# Tuning a minibinder against ThiS

The target is the sulfur carrier protein ThiS from Belliella.

Target sequence: MDFTVNSEAVHISETCTITQLLQDHLNQSPKGIAIAINQTVIPKNEWDNTAISAGDNIILIKATQGG

Starting binder: DIFNLLDKDDNWVPEGMPYSEDENEYVFKLVNKKTGQPLILYIEDEDGSDNENAEVSITAVDAKDPKKQKTYKVTKKTAKKLIKKLIKKAAKQQ

Here is the predicted structure of the unmutated complex.
């Protein structure tokens, strides 16, 4: 499926959650970041259960000092 | 309180607070009603105290151009002024 992260195209061949995107595809620690999908902020306690859909626009917000 | 950092502007709707179980992280989505563009503020409160001189980290992102993120280190005392400046900047980037 195709979606964007910070306006960059990403292709993943199977379904993934926000947690899987961060760990398996972006190599991002969950510490010091925030996620919005289609301009909706997704709380960290929902990341494990939030699946990414084709055509989603994901904003990854990373504090440069929070890690 | 961190909620005192937000302006009482009709054009803004906060959501997603607090952001983590430890309550040291906050996310605010502010929507410009004239353009429909959201400004998202990610706030880390290192101290978690009511001390207005305590440092907070504010990361601002305009959803229209999320590659241009910037993190500001300010005190809680000055954070409201910074947020107002960021809101004005975002409103001009129609």
């Amino acid at each position: 499926m195709d979606f964007t992260v910070n306006s960059e195209a990403v292709h993943i061949s199977e379904t993934c959650t926000i947690t899987q995107l961060l760990q398996d595809h972006l190599n991002q620690s969950p510490k010091g970041i925030a996620i919005a999908i289609n301009q909706t902020v997704i709380p960290k306690n929902e990341w494990d259960n939030t699946a990414i859909s084709a055509g989603d626009n994901i904003i990854l917000i990373k504090a440069t000092q929070g890690g | 309180d961190i909620f005192n950092l937000l302006d009482k502007d009709d054009n803004w709707v906060p959501e997603g607070m607090p952001y983590s179980e430890d309550e040291n992280e906050y996310v605010f989505k502010l929507v410009n009603k004239k353009t429909g563009q959201p400004l998202i503020l990610y706030i880390e409160d290192e101290d978690g105290s009511d001390n207005e001189n305590a440092e907070v980290s504010i990361t601002a992102v305009d959803a229209k151009d999320p590659k241009k993120q910037k993190t500001y280190k300010v005190t809680k005392k000055t954070a409201k002024k910074l947020i107002k400046k960021l809101i004005k900047k975002a409103a001009k980037q129609q």

Every structure and outcome here is a computer model's prediction about the interface, with no laboratory measurement behind it.

## The hydrophobic center and its borders

Problem: The first mutant changes the binder's I to F at position 40, where the isoleucine rests against target I61. Is this a gain or a loss for binding?

Solution: Seemingly a gain, as predicted, and this mutant becomes the working design. F40 keeps target I61 and also reaches target A36, Q39, V41 and I59. The larger ring probably covers this mostly hydrophobic patch better, outweighing the backbone hydrogen bonds that binder Y19 loses.

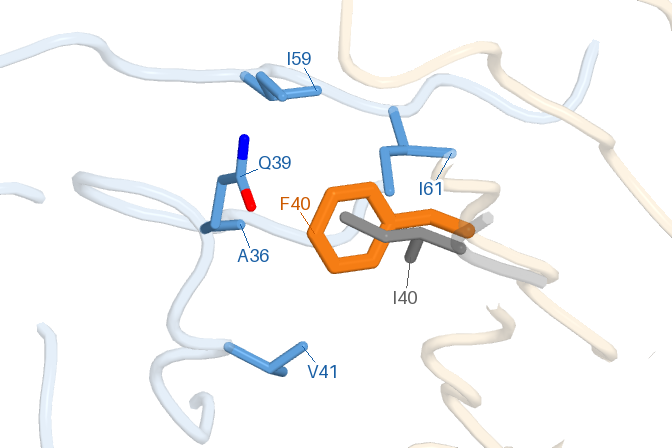
I to F at position 40 near target A36, V41, I59 and I61, with the old side chain gray, the new orange and the target blue. Only one of the repeated predictions is pictured each time, with dashes for its possible hydrogen bonds; the description keeps to bonds found in a majority of the models.

Problem: Binder V27 touches target V41, and binder Q69 hydrogen-bonds to the backbone of target L60 and K62. What happens with V to I at position 27 and Q to L at position 69?

Solution: Predicted binding gets weaker, so both mutations are dropped. I27 adds contact with target A34, but L69 only grazes the target. Leucine's side chain cannot form hydrogen bonds, a plausible cost, though neither mutation is tested alone.

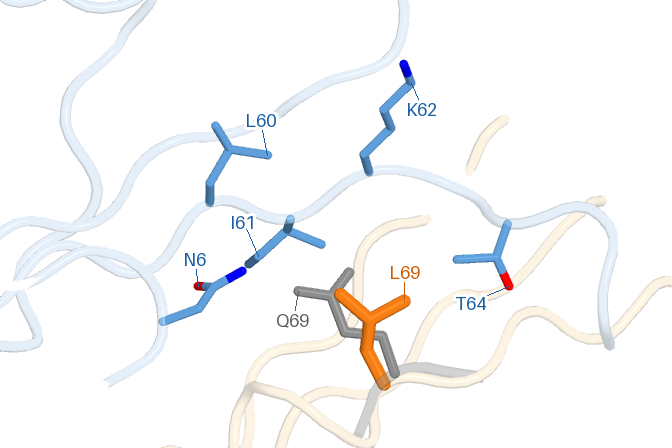
Q to L at position 69, near target L60, K62 and T64.

## The edge around target K44

Problem: Binder Y19 touches target V41 and P43, binder E21 meets target K44 and N45, binder E25 forms a salt bridge with target K44, and binder E44 skims target G32 and A63. Are Y to W at position 19, E to S at 21, E to V at 25 and E to Y at 44 together positive, negative or null for affinity?

Solution: Negative, the prediction says, and none is kept. W19 retains tyrosine's partners and Y44 meets target G32, but S21 hardly reaches the target and V25 loses contact. Removing the salt bridge may hurt, although binder D22 forms a substitute.

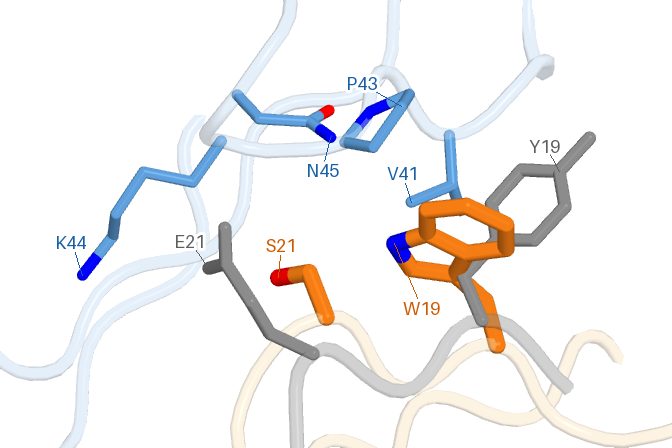
Y to W at position 19 and E to S at 21, near target V41, P43 and K44.

Problem: Binder E21 leans on target K44 and hydrogen-bonds to the backbone of target N45. How does E to M at position 21 affect affinity?

Solution: There is no discernible predicted effect, so E21 stays. Methionine lies against target A34, V41, I42 and P43, while binder Y19 loses target P43. The new packing may simply offset what is lost.

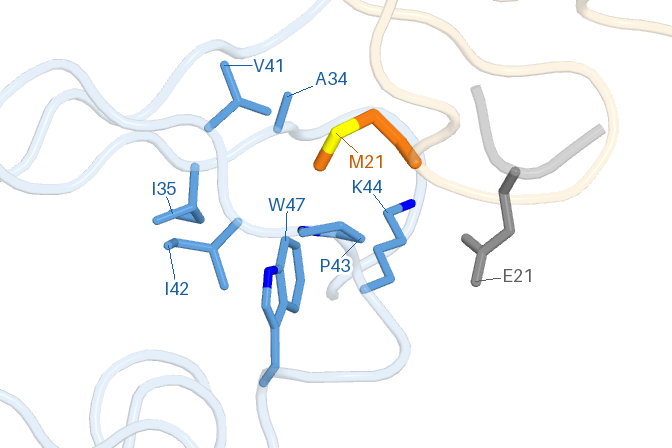
E to M at position 21 near target A34, V41 and P43, with the old binder overlaid on the new pose.

Problem: With binder E21 still beside target K44 and N45, is the binder worse after E to Q at position 21?

Solution: No, it is predicted to bind about the same, and the working design stands. Q21 touches target A34 and K44 and hydrogen-bonds to the backbone of target I33. A negative charge here appears dispensable.

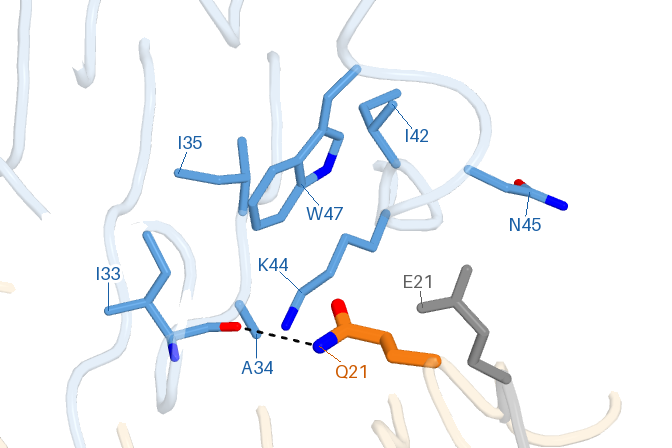
E to Q at position 21, near target I33, A34 and K44.

## The strands on either side of the center

Problem: Binder Y42 covers target G32, I33, A34 and I61, binder T71 hydrogen-bonds to target T64, and binder E15 and I83 make no lasting contact. Does binding get better or worse with E to Q at position 15, Y to N at 42, T to K at 71 and I to L at 83?

Solution: Worse, by prediction, and the mutant is discarded. N42 and K71 only brush the target, and the hydrogen bonds at both positions disappear. Losing the aromatic ring is a likely cause, but the mutations cannot be separated.

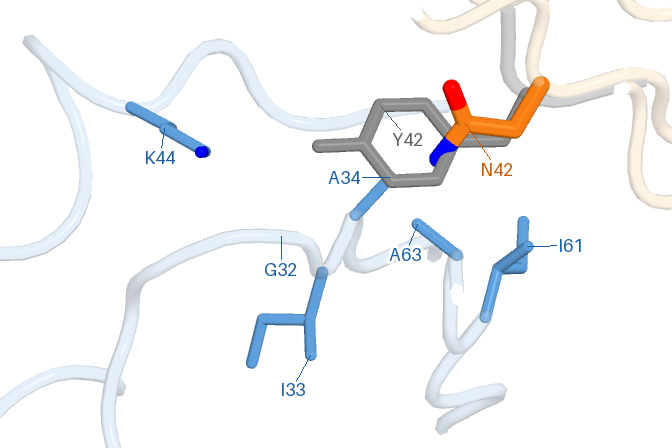
Y to N at position 42, near target I33, A34 and I61.

Problem: Binder Y19 touches target V41 and P43, binder E21 meets target K44 and N45, binder L39 has no stable target partner, and binder K73 bonds to the backbone of target T64. Is combining Y to K at position 19, E to M at 21, L to F at 39 and K to I at 73 a gain or a loss?

Solution: The model calls it a wash, so nothing carries forward. K19 keeps only target V41, M21 spreads across a patch including target P43 and W47, and I73 trades its hydrogen bond for contact with target Q65. These exchanges may cancel.

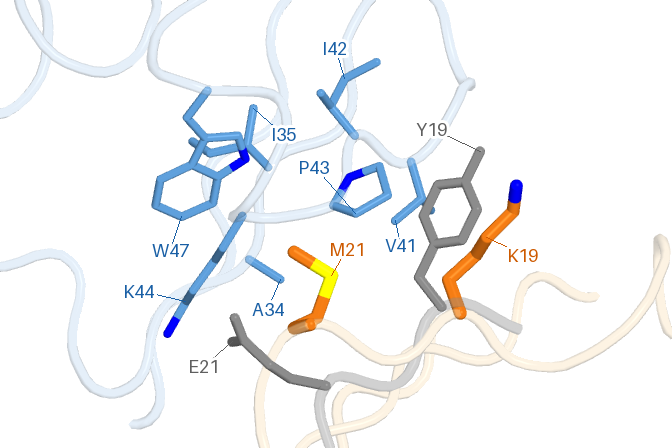
E to M at position 21 and Y to K at 19 near target V41, P43 and W47, with the old binder overlaid on the new pose.

Problem: Binder K73 donates a hydrogen bond to the backbone of target T64. What happens with K to Q at position 73?

Solution: Predicted binding is roughly unchanged, and K73 stays. Q73 scarcely reaches target T64 and Q65, suggesting that the lysine's bond contributes little.

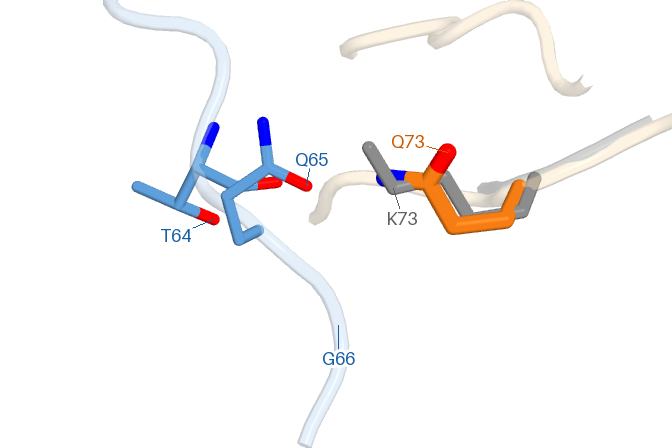
K to Q at position 73, near target T64 and Q65.

Problem: Binder Y19 sits on target V41 and P43, and binder E21 on target K44. Are Y to K at position 19 and E to M at 21, with no other mutations, positive, negative or null?

Solution: Most likely null, as modelled, and neither is kept. K19 gives up target P43, while M21 covers it along with target A34, V41, I42 and W47. One side chain seems to compensate for its neighbor.

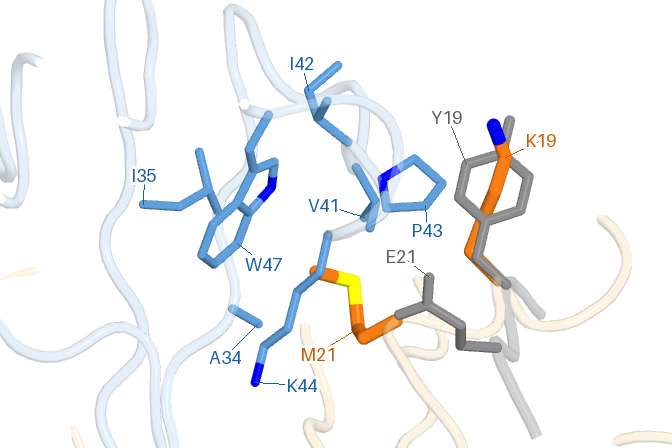
E to M at position 21 and Y to K at 19 near target V41, I42 and P43, with the old binder overlaid on the new pose.

Problem: Binder Y42 covers target G32, I33, A34 and I61, binder E44 skims target G32 and A63, and binder N11 and T75 have no regular target contact. How do N to Q at position 11, Y to F at 42, E to R at 44 and T to K at 75 affect affinity?

Solution: Predicted affinity increases, and all four mutations join the working design. F42 gives up a hydrogen bond to target I33 but adds target K62 and A63, while R44 settles against target G32 and A63. Binder T59 gains bonds to the backbone of target K62 and A63, as binder T71 and K73 lose theirs to target T64. A closer fit along this stretch may explain the gain, though no single mutation can claim it.

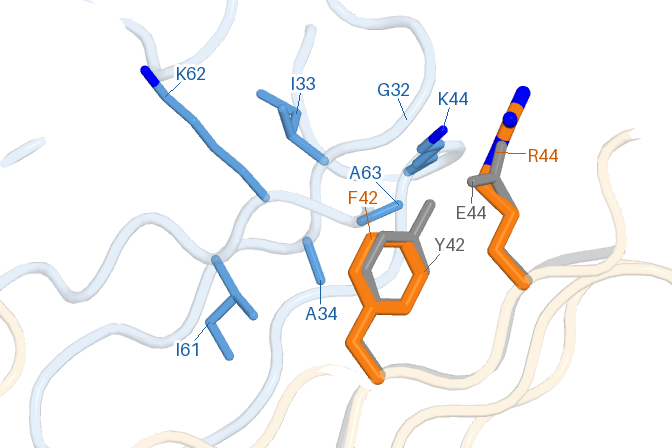
Y to F at position 42 and E to R at 44, near target G32, K62 and A63.

## The central patch and its rim

Problem: Binder P38 touches target Q39, and binder F40 lies among target A36, Q39, V41, I59 and I61. Is the binder worse after P to S at position 38 and F to K at 40?

Solution: Yes, it is predicted to bind far worse, and the mutant is rejected. The model cannot place it reliably, so its contacts are unknown. Putting a charge against a hydrophobic patch is the likeliest cause, though the serine may contribute.

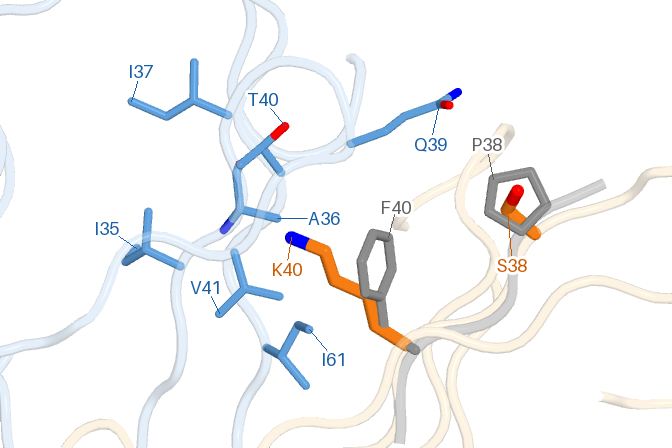
F to K at position 40 and P to S at 38, overlaid on the earlier design's pose near target A36, Q39, V41 and I61.

Problem: Binder E21 now only grazes target K44 and N45. Does binding get better or worse with E to D at position 21?

Solution: Most likely neither, by prediction, so E21 remains. The shorter aspartate also just skims target K44, so there is probably little interaction to lose.

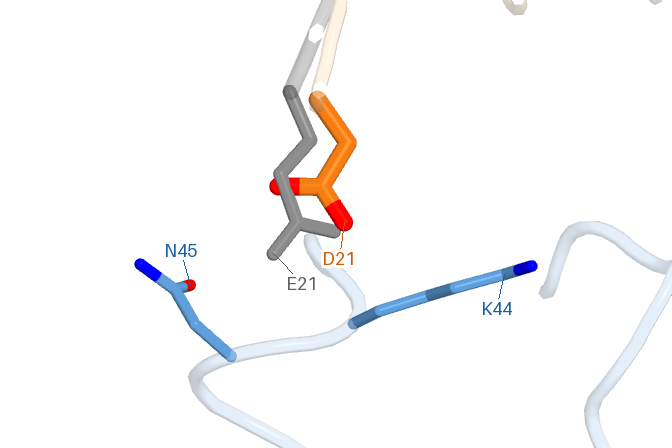
E to D at position 21, near target K44 and N45.

Problem: Binder R44 rests on target G32 and A63. Is R to Y at position 44 a gain or a loss?

Solution: Seemingly neither in the model, and R44 stays. Tyrosine covers the same two residues, which suggests that reaching them matters more than carrying a positive charge.

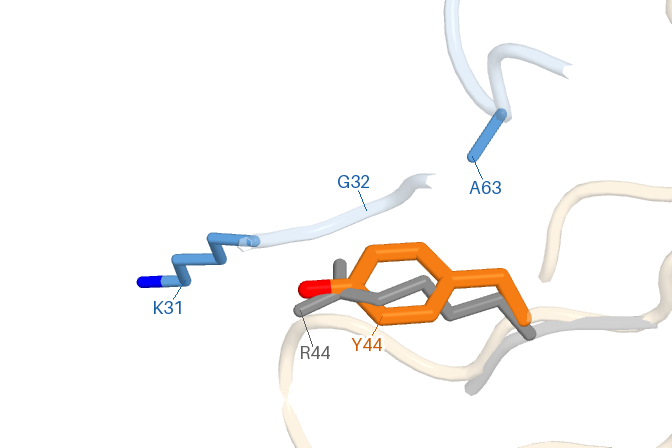
R to Y at position 44, near target K31, G32 and A63.

Problem: Binder E25 pairs with target K44, and binder F42 spans target G32 to A34 and I61 to A63. What happens with E to R at position 25 and F to Y at 42?

Solution: Predicted binding weakens, and both mutations are dropped. R25 loses the salt bridge, Y42 loses target K62 and A63, and binder T59 lets go of target K62. Placing arginine near a lysine and loosening the ring's fit could each play a part.

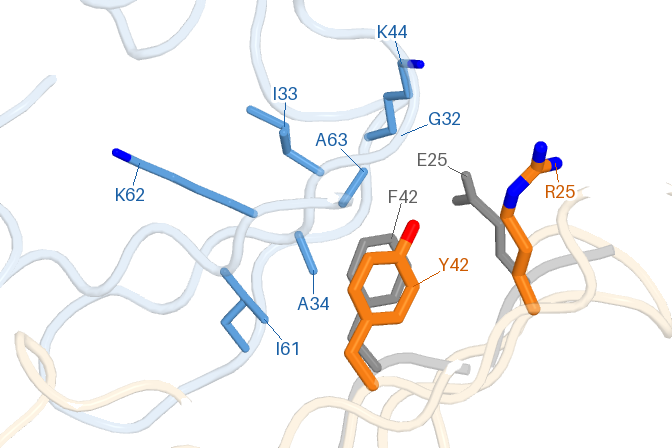
F to Y at position 42 and E to R at 25, near target A34, K44 and I61.

Problem: Binder P38 touches target Q39, while binder Q93, in a helix, makes no lasting contact. Are P to V at position 38 and Q to N at 93 positive, negative or null for affinity?

Solution: Positive, the model predicts, and both enter the working design. V38 only brushes target Q39, which binder A63 now touches, and N93 remains out of contact. These small shifts do not clearly explain the gain.

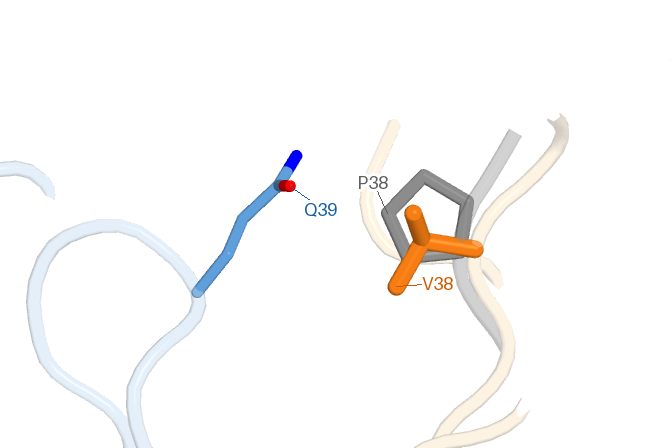
P to V at position 38, near target Q39.

## The aromatic contacts and their neighbors

Problem: Binder F42 spans target G32 to A34 and I61 to A63, while binder Q69 hydrogen-bonds to target L60, K62 and Q65. How do F to Q at position 42 and Q to Y at 69 affect affinity?

Solution: Predicted affinity falls sharply, so neither is kept. Q42 bonds to the backbone of target G32 but packs only against target I61, and Y69 makes none of the glutamine's bonds. The mutant probably suffers from losing nonpolar coverage and a polar anchor at once.

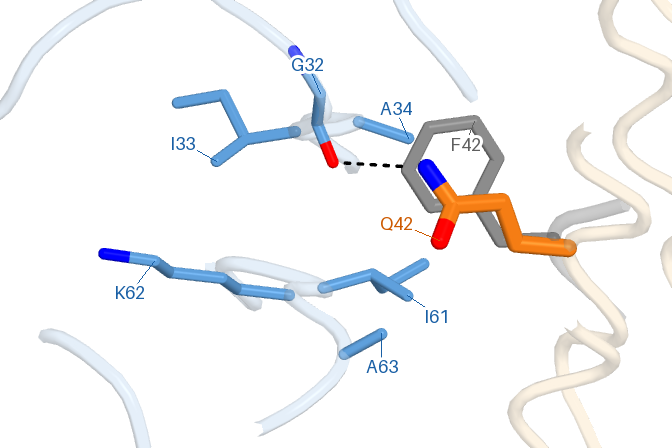
F to Q at position 42, near target G32, A34 and I61.

Problem: Binder Y19 touches target V41 and P43, and binder E21 touches target K44. Is the current working design worse after Y to K at position 19 and E to M at 21?

Solution: Yes, it is predicted to bind worse, and the pair is dropped. K19 again keeps target V41 and M21 covers target A34, V41 and P43. This time, however, binder V27 loses target A34, and binder F42 and T59 each lose a contact with target K62. A formerly neutral pair seems to disturb contacts acquired since.

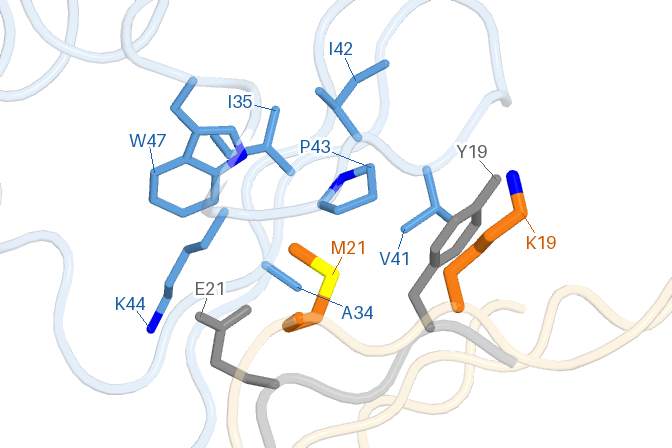
E to M at position 21 and Y to K at 19, near target A34, V41 and P43.

Problem: Binder Y19 rests on target V41 and P43, and binder Q69 bonds to target L60, K62 and Q65. Does binding get better or worse with Y to M at position 19 and Q to L at 69?

Solution: Far worse, by prediction, so the working design stands. M19 keeps both partners, but L69 loses contact and binder T59 releases target K62. The missing hydrogen bonds are the likelier cause, consistent with the other mutants that replace Q69.

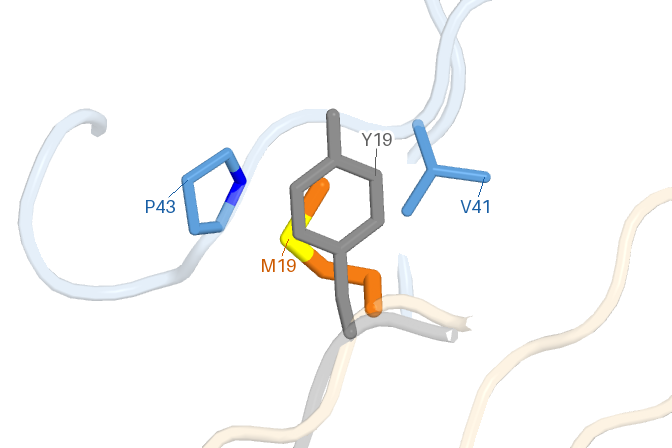
Y to M at position 19, near target V41 and P43.

Problem: Binder M17 has no stable target partner, binder E21 touches target K44, and binder F42 and V61 both lean on target I61. Is combining M to L at position 17, E to M at 21, F to Y at 42 and V to A at 61 a gain or a loss?

Solution: Seemingly a loss in predicted binding, and none is kept. The mutated residues retain their partners, and Y42 even adds a bond to the backbone of target I33. Binder Y19 loses target P43 and binder V27 loses target A34, but the contacts point to no single cause.

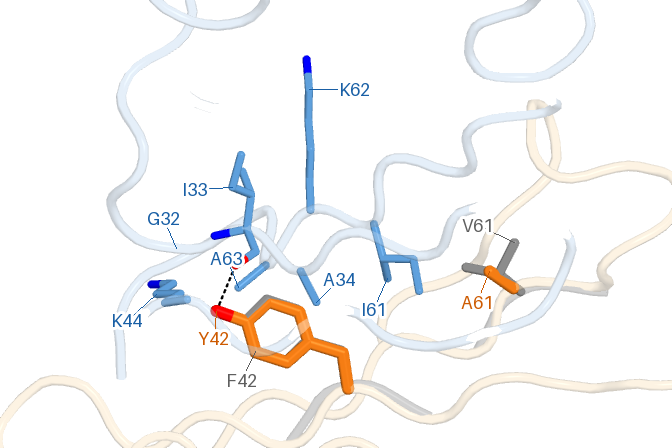
F to Y at position 42 and V to A at 61, near target I33, A34 and I61.

## The whole interface

The best design, predicted to bind far better than the start and with a confidently modelled interface, carries N to Q at position 11, P to V at 38, I to F at 40, Y to F at 42, E to R at 44, T to K at 75 and Q to N at 93.

Final binder: DIFNLLDKDDQWVPEGMPYSEDENEYVFKLVNKKTGQVLFLFIRDEDGSDNENAEVSITAVDAKDPKKQKTYKVKKKTAKKLIKKLIKKAAKNQ

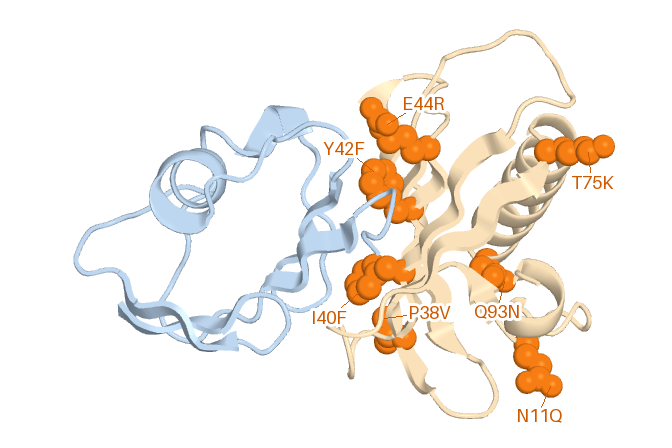
The final complex, with the target pale blue, the binder pale orange and side chains that differ from the start as orange spheres.

The predictions favor two nonpolar rings at the center: binder F40 over target A36, V41, I59 and I61, and binder F42 between target G32 to A34 and I61 to A63. Only F40 is shown to help on its own. Binder Y19, V27 and V61 extend this packing.

Around the center, they favor polar side chains with specific partners. Binder Q69 and T59 hydrogen-bond to the target backbone between L60 and A63, while binder E25 and K67 form salt bridges with target K44 and E8, respectively. Other binder positions are more forgiving: as single mutations, 21 accepts methionine, glutamine or aspartate, 44 accepts tyrosine in place of arginine, and 73 accepts glutamine.

The predictions disfavor a lysine at binder position 40, an amide or a return to tyrosine at 42, leucine or tyrosine at 69, and losing the acid at 25. Each of these warnings rests on mutants with several mutations, so the blame is inferred.